Side-chain edits in a nanobody against an ASCH domain-containing protein

The target is an ASCH domain-containing protein from the Terrabacteria group: MKVLTLKQPWASLVANGYKVYEFRSWKTKYRGEILIHAGCGVDKEWLEKVKDYGIDFPKKKILCKVVLEDCIEIDDKLNKEILKLDKNVYGEKIRDGYAWKLGKVTKLEIEEKVNGQLGIWNYDVDK

The starting nanobody, numbered sequentially rather than by an antibody scheme: QVQLQESGGGLVQPGGSLRLSCAASGTLFDSYIVGWYRQAPGKERELVASIGPGDVLIYAESVEGRFTISRDNVKNTLYLQMNSLKPEDTAMYYCRDNRSKSWGQGTQVTVSS

Modelled complex:
Amino acid sequence: MKVLTLKQPWASLVANGYKVYEFRSWKTKYRGEILIHAGCGVDKEWLEKVKDYGIDFPKKKILCKVVLEDCIEIDDKLNKEILKLDKNVYGEKIRDGYAWKLGKVTKLEIEEKVNGQLGIWNYDVDK
Amino acid sequence: QVQLQESGGGLVQPGGSLRLSCAASGTLFDSYIVGWYRQAPGKERELVASIGPGDVLIYAESVEGRFTISRDNVKNTLYLQMNSLKPEDTAMYYCRDNRSKSWGQGTQVTVSS
């Protein structure tokens, strides 16, 4: 199954429905289910902004399955839309590149710690 | 403060359906996350389903594909449509806004032959 690794708090924000756009400088043709993996990294400044959201921020763990619905080239219209969203999640920067639109979340109970990889990688959920 | 009241529970046979309702005193879509939780006897409360910001739907793995969460912003009501019910779905069901610090009385769902 395809996997995307994120630093905290981004992985937990996706898994708990706070973050519906993932930003990348590169596009993907992939659509459908993808696993969200929390890696070892932490963006400390951003973690402090969301620490009181009442969610956990585990590391080295697969958190959820999401639907990758779309990959949108960011333009002025999309930037204006994102600036209306939670600034603790999206900040106030004007972006270029691609917004990966994430849809339905299914929370998973996989307790095994898992090391991450760059880009979209594969994990065998049946092992 | 938003006050939440659950209803719609009952006794059903395995494979049956129920629709739970949660009446809110205020607008539900202003909440960061609103959803349904359940607690079976002797177990911890667990998330069943929720609606997050941007109307993102979140489901526990155990109910995905069988349960559907929705809301009616005109009636300020949150719903849980529960299909293909199993005995392990037996629990007290609660609705909760992620800003709430307390739980209501809930509504009992019992799935038994």

All structures and effects on binding are computed estimates that no experiment has tested.

Nanobody Val56 and Ile58 lie in CDR2, the valine against target Val20 and the isoleucine against target Asn16, Gly17, Val105 and Lys107. What does V56T+I58F do?

Prediction: The pair strongly destabilizes the complex, so the starting design remains the incumbent, the best so far. The variant has no reliable modeled placement. Added polarity at 56 or added bulk at 58 could be responsible.

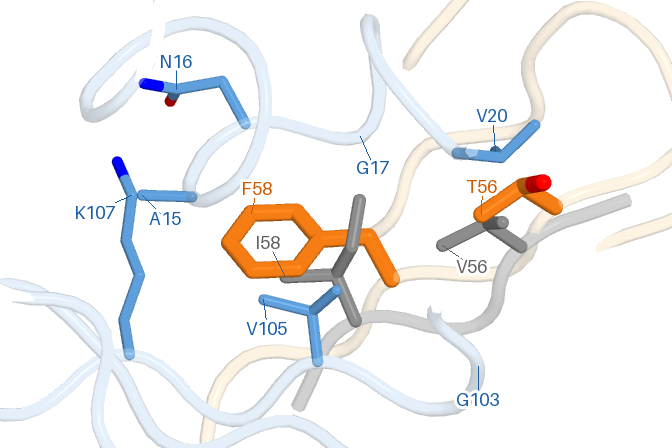
V56T+I58F near target Gly17, Val20, Val105 and Lys107, with old side chains gray, new ones orange and target residues blue. These views use one predicted model apiece and draw its polar contacts as dashes; the text follows the consensus of the predictions, so the two can differ.

Nanobody Pro53 in CDR2 rests on target Tyr18, while Ser100 in CDR3 has no lasting target contact. How does P53F+S100T fare?

Prediction: A large stabilization is expected, and this variant becomes the incumbent. Phe53 keeps the Tyr18 contact and adds a backbone hydrogen bond to target Gly17, while Thr100 stays unengaged. Replacing proline frees a backbone NH and may improve packing, although neither edit is tested alone.

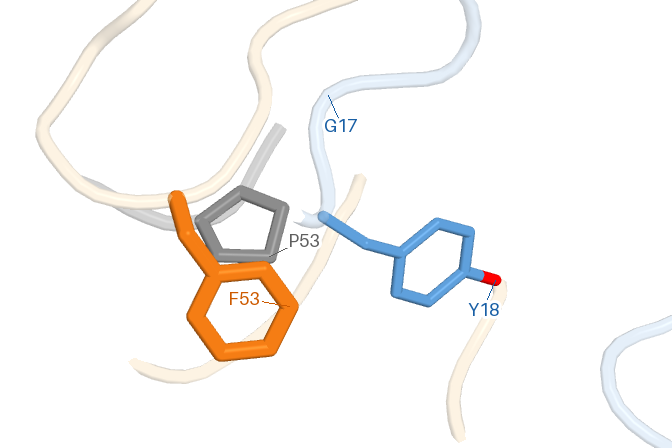
P53F beside target Gly17 and Tyr18.

Nanobody Gly52 in CDR2 only grazes target Gly17. What follows from G52A?

Prediction: The edit destabilizes the modeled complex and is dropped. Ala52 presses against Gly17 and nanobody Ile58 gains contact with target Asn16, but Phe53 loses its backbone hydrogen bond. The methyl group probably nudges the two backbones apart.

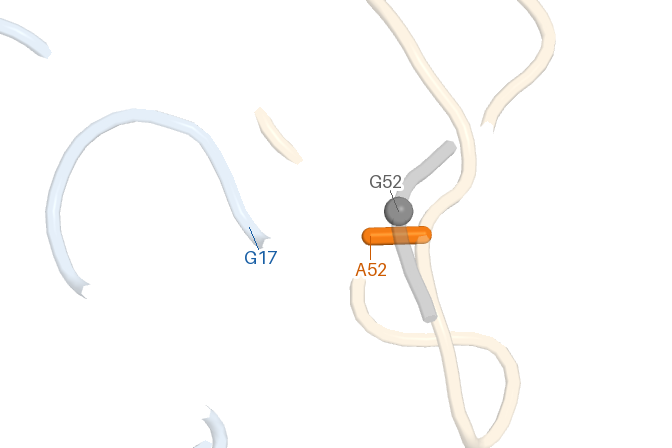
G52A beside target Gly17.

Nanobody Ile58 lies against target Gly17, Val105 and Lys107, and Asn98 in CDR3 hydrogen-bonds to target Tyr18. What is the effect of I58E+N98S?

Prediction: The complex is expected to be far less stable, and the incumbent stands. No dependable binding arrangement emerges. Glutamate may bury a charge where isoleucine supplies nonpolar packing, and serine may be too short to reach Tyr18.

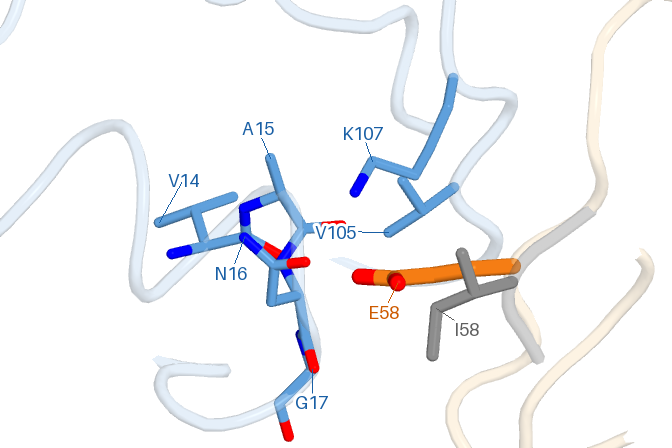
I58E laid onto the earlier design's pose, near target Gly17, Val105 and Lys107.

Nanobody Ile33 in CDR1 touches target Gly17 and Tyr18. Tyr59 in CDR2 leans on target Lys104 and makes backbone hydrogen bonds with target Val105 and Lys107. What happens with I33F+Y59L?

Prediction: The computed destabilization is large, and neither edit is kept. Phe33 retains only Tyr18, while Leu59 keeps the tyrosine's partners. Nanobody Ile58 gains target Asn16, and nanobody Glu64 gains a salt bridge to target Lys65 and a hydrogen bond to target Thr106. These contacts do not explain so large a loss.

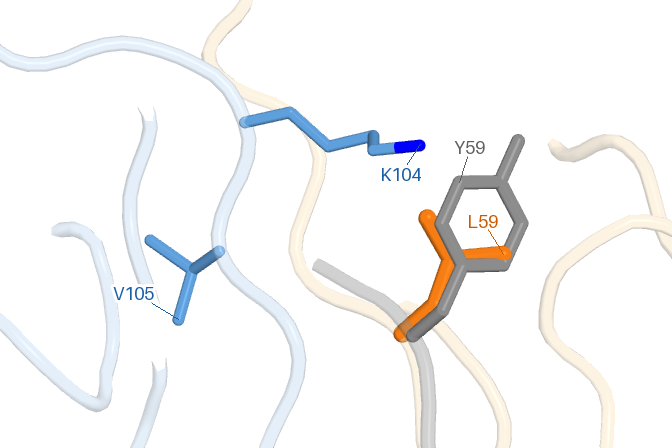
Y59L beside target Lys104 and Val105.

Nanobody Val56 sits against target Val20. How does V56S compare with the incumbent?

Prediction: This edit greatly destabilizes the modeled complex and is discarded. Ser56 only brushes target Gly17 and Val20, though nanobody Ile58 picks up target Asn16. A small polar side chain probably cannot replace valine's hydrophobic packing.

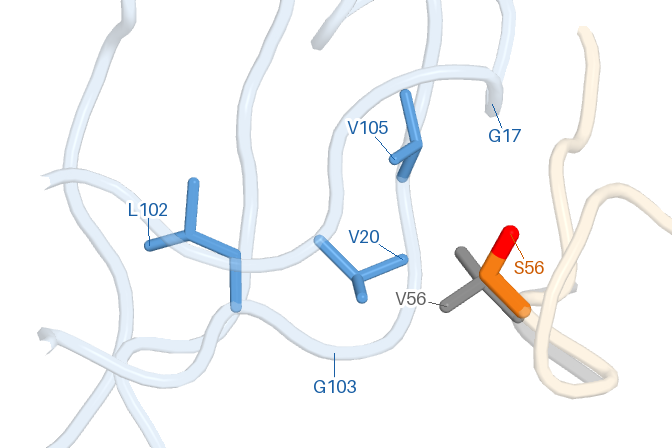
V56S near target Gly17, Val20 and Gly103.

Nanobody Ile33 contacts target Gly17 and Tyr18, and Leu57 in CDR2 shares a backbone hydrogen bond with target Val105. What does I33L+L57W do?

Prediction: Stability is expected to fall sharply, leaving the incumbent in place. The nanobody finds no convincing position on the target. Altered branching at 33 or the bulky indole at 57 may spoil the fit.

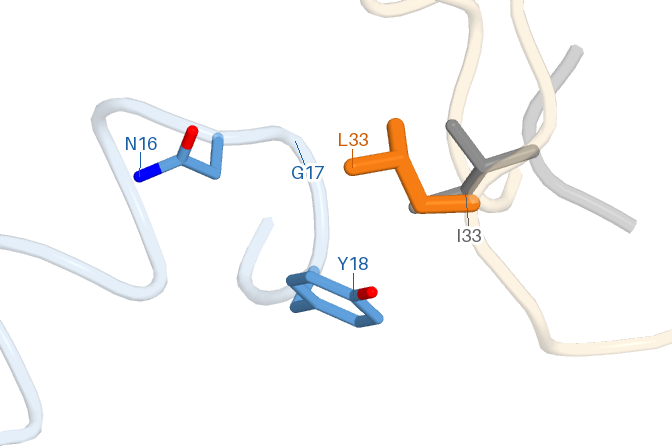
I33L near target Asn16, Gly17 and Tyr18.

Nanobody Phe53 lies on target Tyr18 and bonds to the backbone of target Gly17, while Leu57 bonds to that of target Val105. What comes of F53L+L57V?

Prediction: Together they destabilize the modeled complex, and both are dropped. Val57 keeps its backbone bond and adds target Lys104, and nanobody Ile58 adds target Asn16. Leu53, however, loses both phenylalanine contacts and merely skims target Val20. Leucine also has a backbone NH, so the ring may be what holds this loop in bonding position.

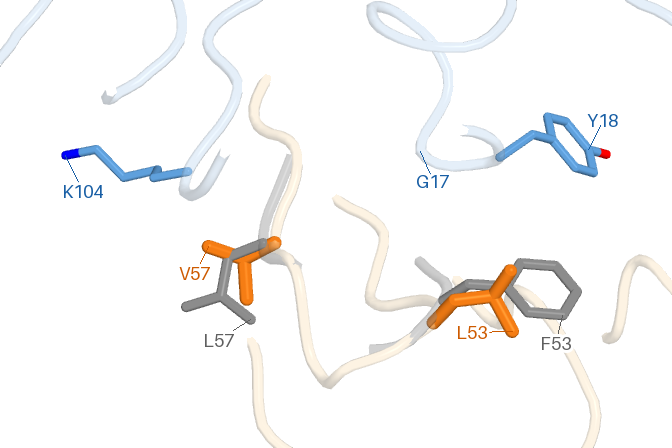
F53L+L57V with target Gly17, Tyr18 and Lys104.

Nanobody Ile33 meets target Gly17 and Tyr18, and nanobody Val56 meets target Val20. How does I33Y+V56W fare?

Prediction: The variant is expected to destabilize the complex severely and is set aside. Its placement is too uncertain to assign contacts. Either large ring could crowd a site that accommodates a compact branched side chain.

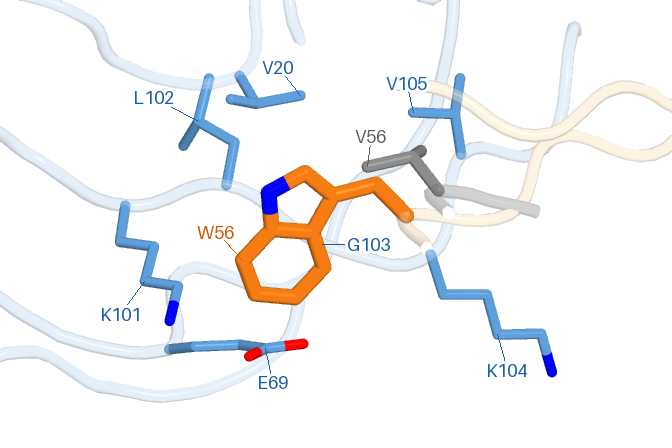
V56W near target Val20, Leu102, Gly103 and Val105.

Neither nanobody Ser31 in CDR1 nor Gly54 in CDR2 touches the target consistently. What is the effect of S31E+G54L?

Prediction: The pair stabilizes the modeled complex, and both edits join the incumbent. Leu54 reaches target Val20, Tyr21 and Leu85, and nanobody Val56 gains target Gly103. Glu31 makes no lasting contact, so covering this hydrophobic patch is the likelier cause, though the edits are not separated.

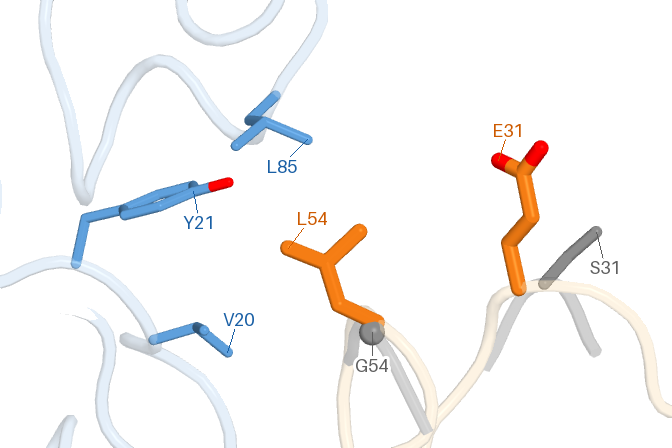
S31E+G54L with target Val20, Tyr21 and Leu85.

Nanobody Gly52 still lies at the edge of contact with target Gly17. What does G52A do in this incumbent?

Prediction: Computed stability is essentially unchanged, and glycine stays. Ala52 meets Gly17, nanobody Tyr32 gains target Tyr18, and nanobody Ile58 trades Gly17 for target Asn16. The hydrogen bonds from nanobody Phe53 and Asn98 disappear. The new packing may offset those losses in this background.

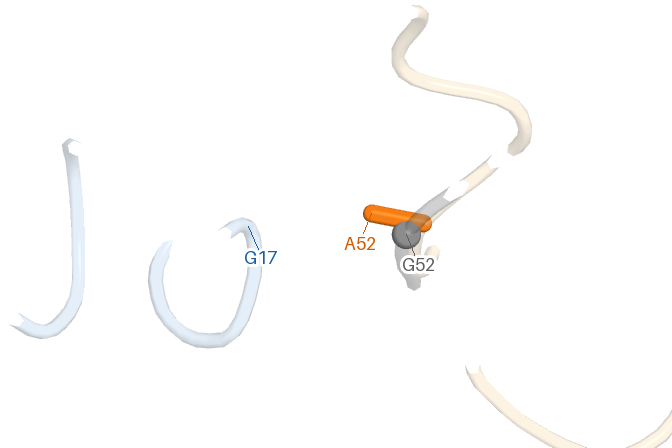
G52A next to target Gly17.

With nanobody Gly52 grazing target Gly17 and Leu57 bonded to the backbone of target Val105, what follows from G52D+L57Y?

Prediction: A large destabilization is computed, and the incumbent holds. No trustworthy pose is found. Aspartate may force charge and bulk into the narrow space beside Gly17, and the tyrosine may also contribute.

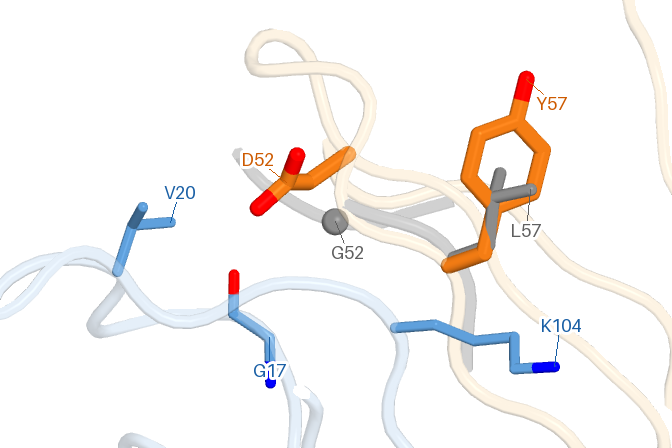
G52D+L57Y laid onto the earlier design's pose, with target Gly17, Val20 and Lys104.

Nanobody Val56 now touches target Gly17, Val20 and Gly103, next to the backbone bond between nanobody Leu57 and target Val105. How does V56I+L57Y compare?

Prediction: These edits are expected to destabilize the complex and are not retained. Tyr57 preserves the backbone bond, while Ile56 keeps Val20 and Gly103 but loses Gly17. The site may be sized for valine, although a cost from tyrosine cannot be excluded.

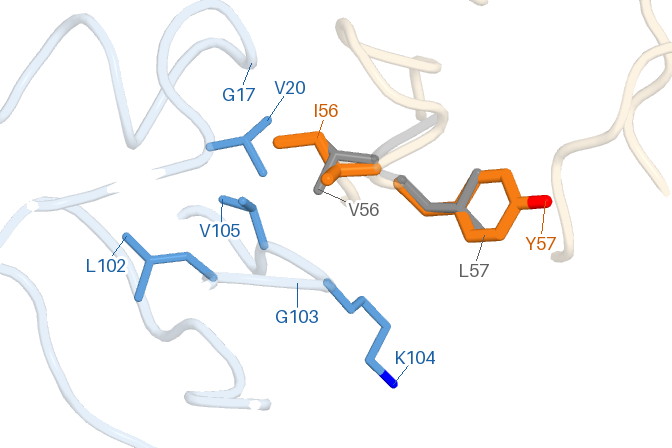
V56I+L57Y near target Gly17, Val20, Gly103 and Val105.

Nanobody Arg99 in CDR3 has no persistent partner on the target. What does R99K do?

Prediction: The edit stabilizes the modeled complex and is carried forward. Lys99 has no persistent partner either, but nanobody Tyr32 settles against target Tyr18 as nanobody Asn98 loses its hydrogen bond to that residue. An indirect loop adjustment is possible, but the contacts give no clear explanation.

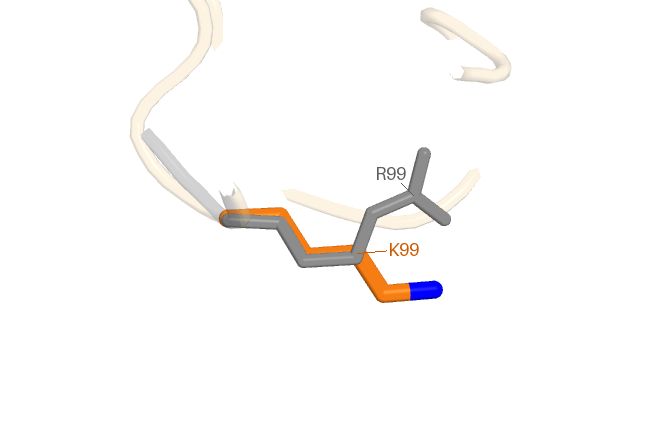
R99K, with no target residue close enough to be drawn.

Nanobody Gly52 lightly contacts target Gly17, and nanobody Leu54 covers target Val20, Tyr21 and Leu85. What happens with G52R+L54F?

Prediction: The complex is expected to lose much of its stability, so both edits are rejected. The variant cannot be placed with confidence. Arginine probably overfills the space at 52, which leaves the merit of Phe54 unknown.

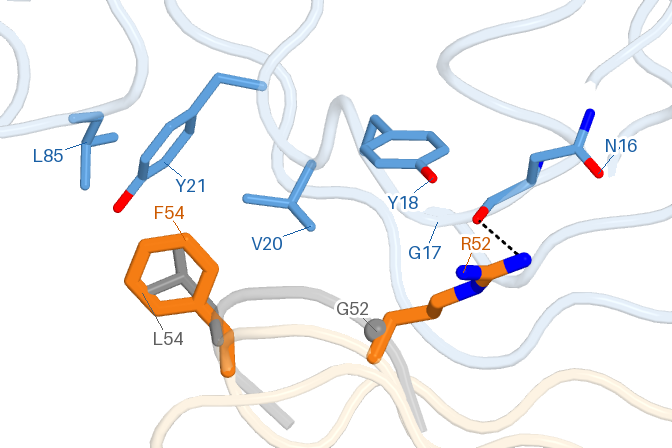
G52R+L54F near target Gly17, Val20, Tyr21 and Leu85.

Nanobody Phe53 bonds to target Gly17 and rests on target Tyr18, which nanobody Asn98 now only brushes. What comes of F53P+N98P?

Prediction: The two prolines destabilize the modeled complex and are not kept. Pro53 only skims target Gly17 and Val20, and Pro98 has no lasting contact. Nanobody Tyr32 and Val56 lose target Tyr18 and Gly103 respectively, while Ile58 gains target Asn16. Losing the ring and backbone NH at 53 is a plausible cause, though Pro98 may also distort CDR3.

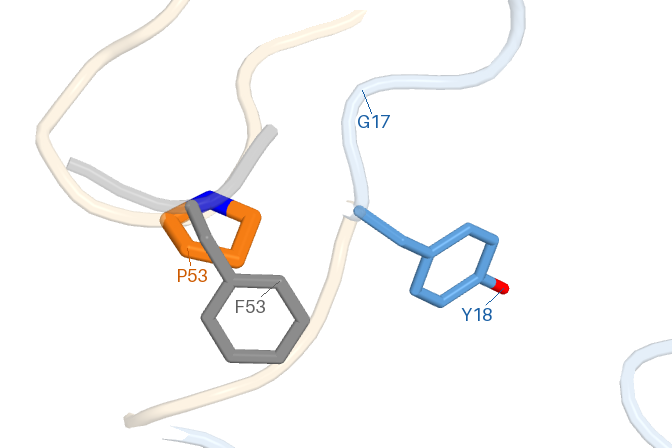
F53P beside target Gly17 and Tyr18.

Nanobody Lys101 in CDR3 makes glancing contact with target Asp52. How does K101Q fare?

Prediction: The edit is computed to destabilize the complex, so lysine stays. Gln101 remains marginally in touch with Asp52, and nanobody Tyr32 loses target Tyr18. Removing the positive charge may weaken a loose attraction to the aspartate.

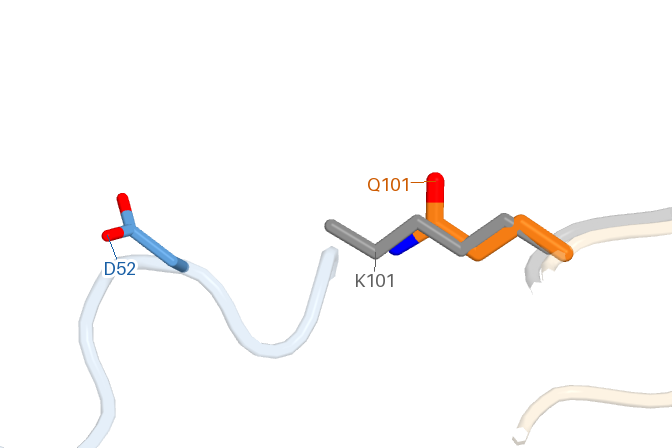
K101Q beside target Asp52.

The best design overall carries S31E+P53F+G54L+R99K+S100T and is predicted to form a far more stable complex than the start, with a confidently modeled interface: QVQLQESGGGLVQPGGSLRLSCAASGTLFDEYIVGWYRQAPGKERELVASIGFLDVLIYAESVEGRFTISRDNVKNTLYLQMNSLKPEDTAMYYCRDNKTKSWGQGTQVTVSS

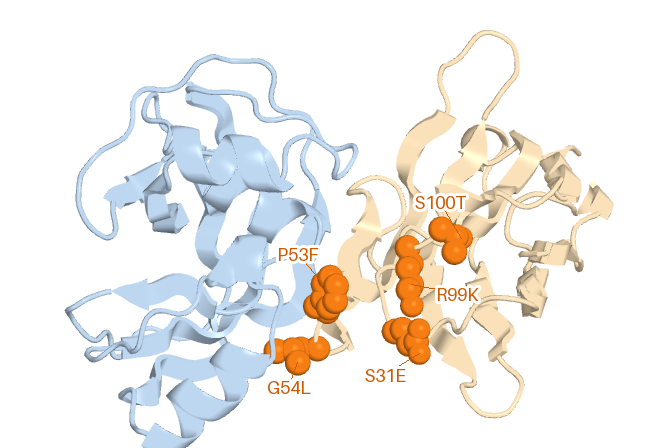
The whole final complex, with the target pale blue, the nanobody pale orange and side chains that differ from the start as orange spheres.

For this target, the predictions favor an interface carried by CDR2 and the adjoining framework. Nanobody Leu57, Tyr59 and Glu61 make backbone hydrogen bonds to the target strand at Val105 and Lys107, and nanobody Glu64 forms a salt bridge with target Lys104. Beside this pairing, they favor an aromatic ring at 53 against target Tyr18, with a backbone free to bond to target Gly17. They also favor a hydrophobic residue such as leucine at 54 over target Val20, Tyr21 and Leu85, and compact branched side chains at nanobody Ile33, Val56 and Ile58. In CDR3, lysine is preferred to arginine at 99 and to glutamine at 101.

The predictions argue for keeping glycine at nanobody position 52 and for avoiding bulk or charge there, polar residues at 56 and 58, proline at 53, and large rings at 33 and 56 through 58. Only alanine at 52, serine at 56 and the edits at 99 and 101 are tested singly, so the other side-chain preferences are inferences from paired edits.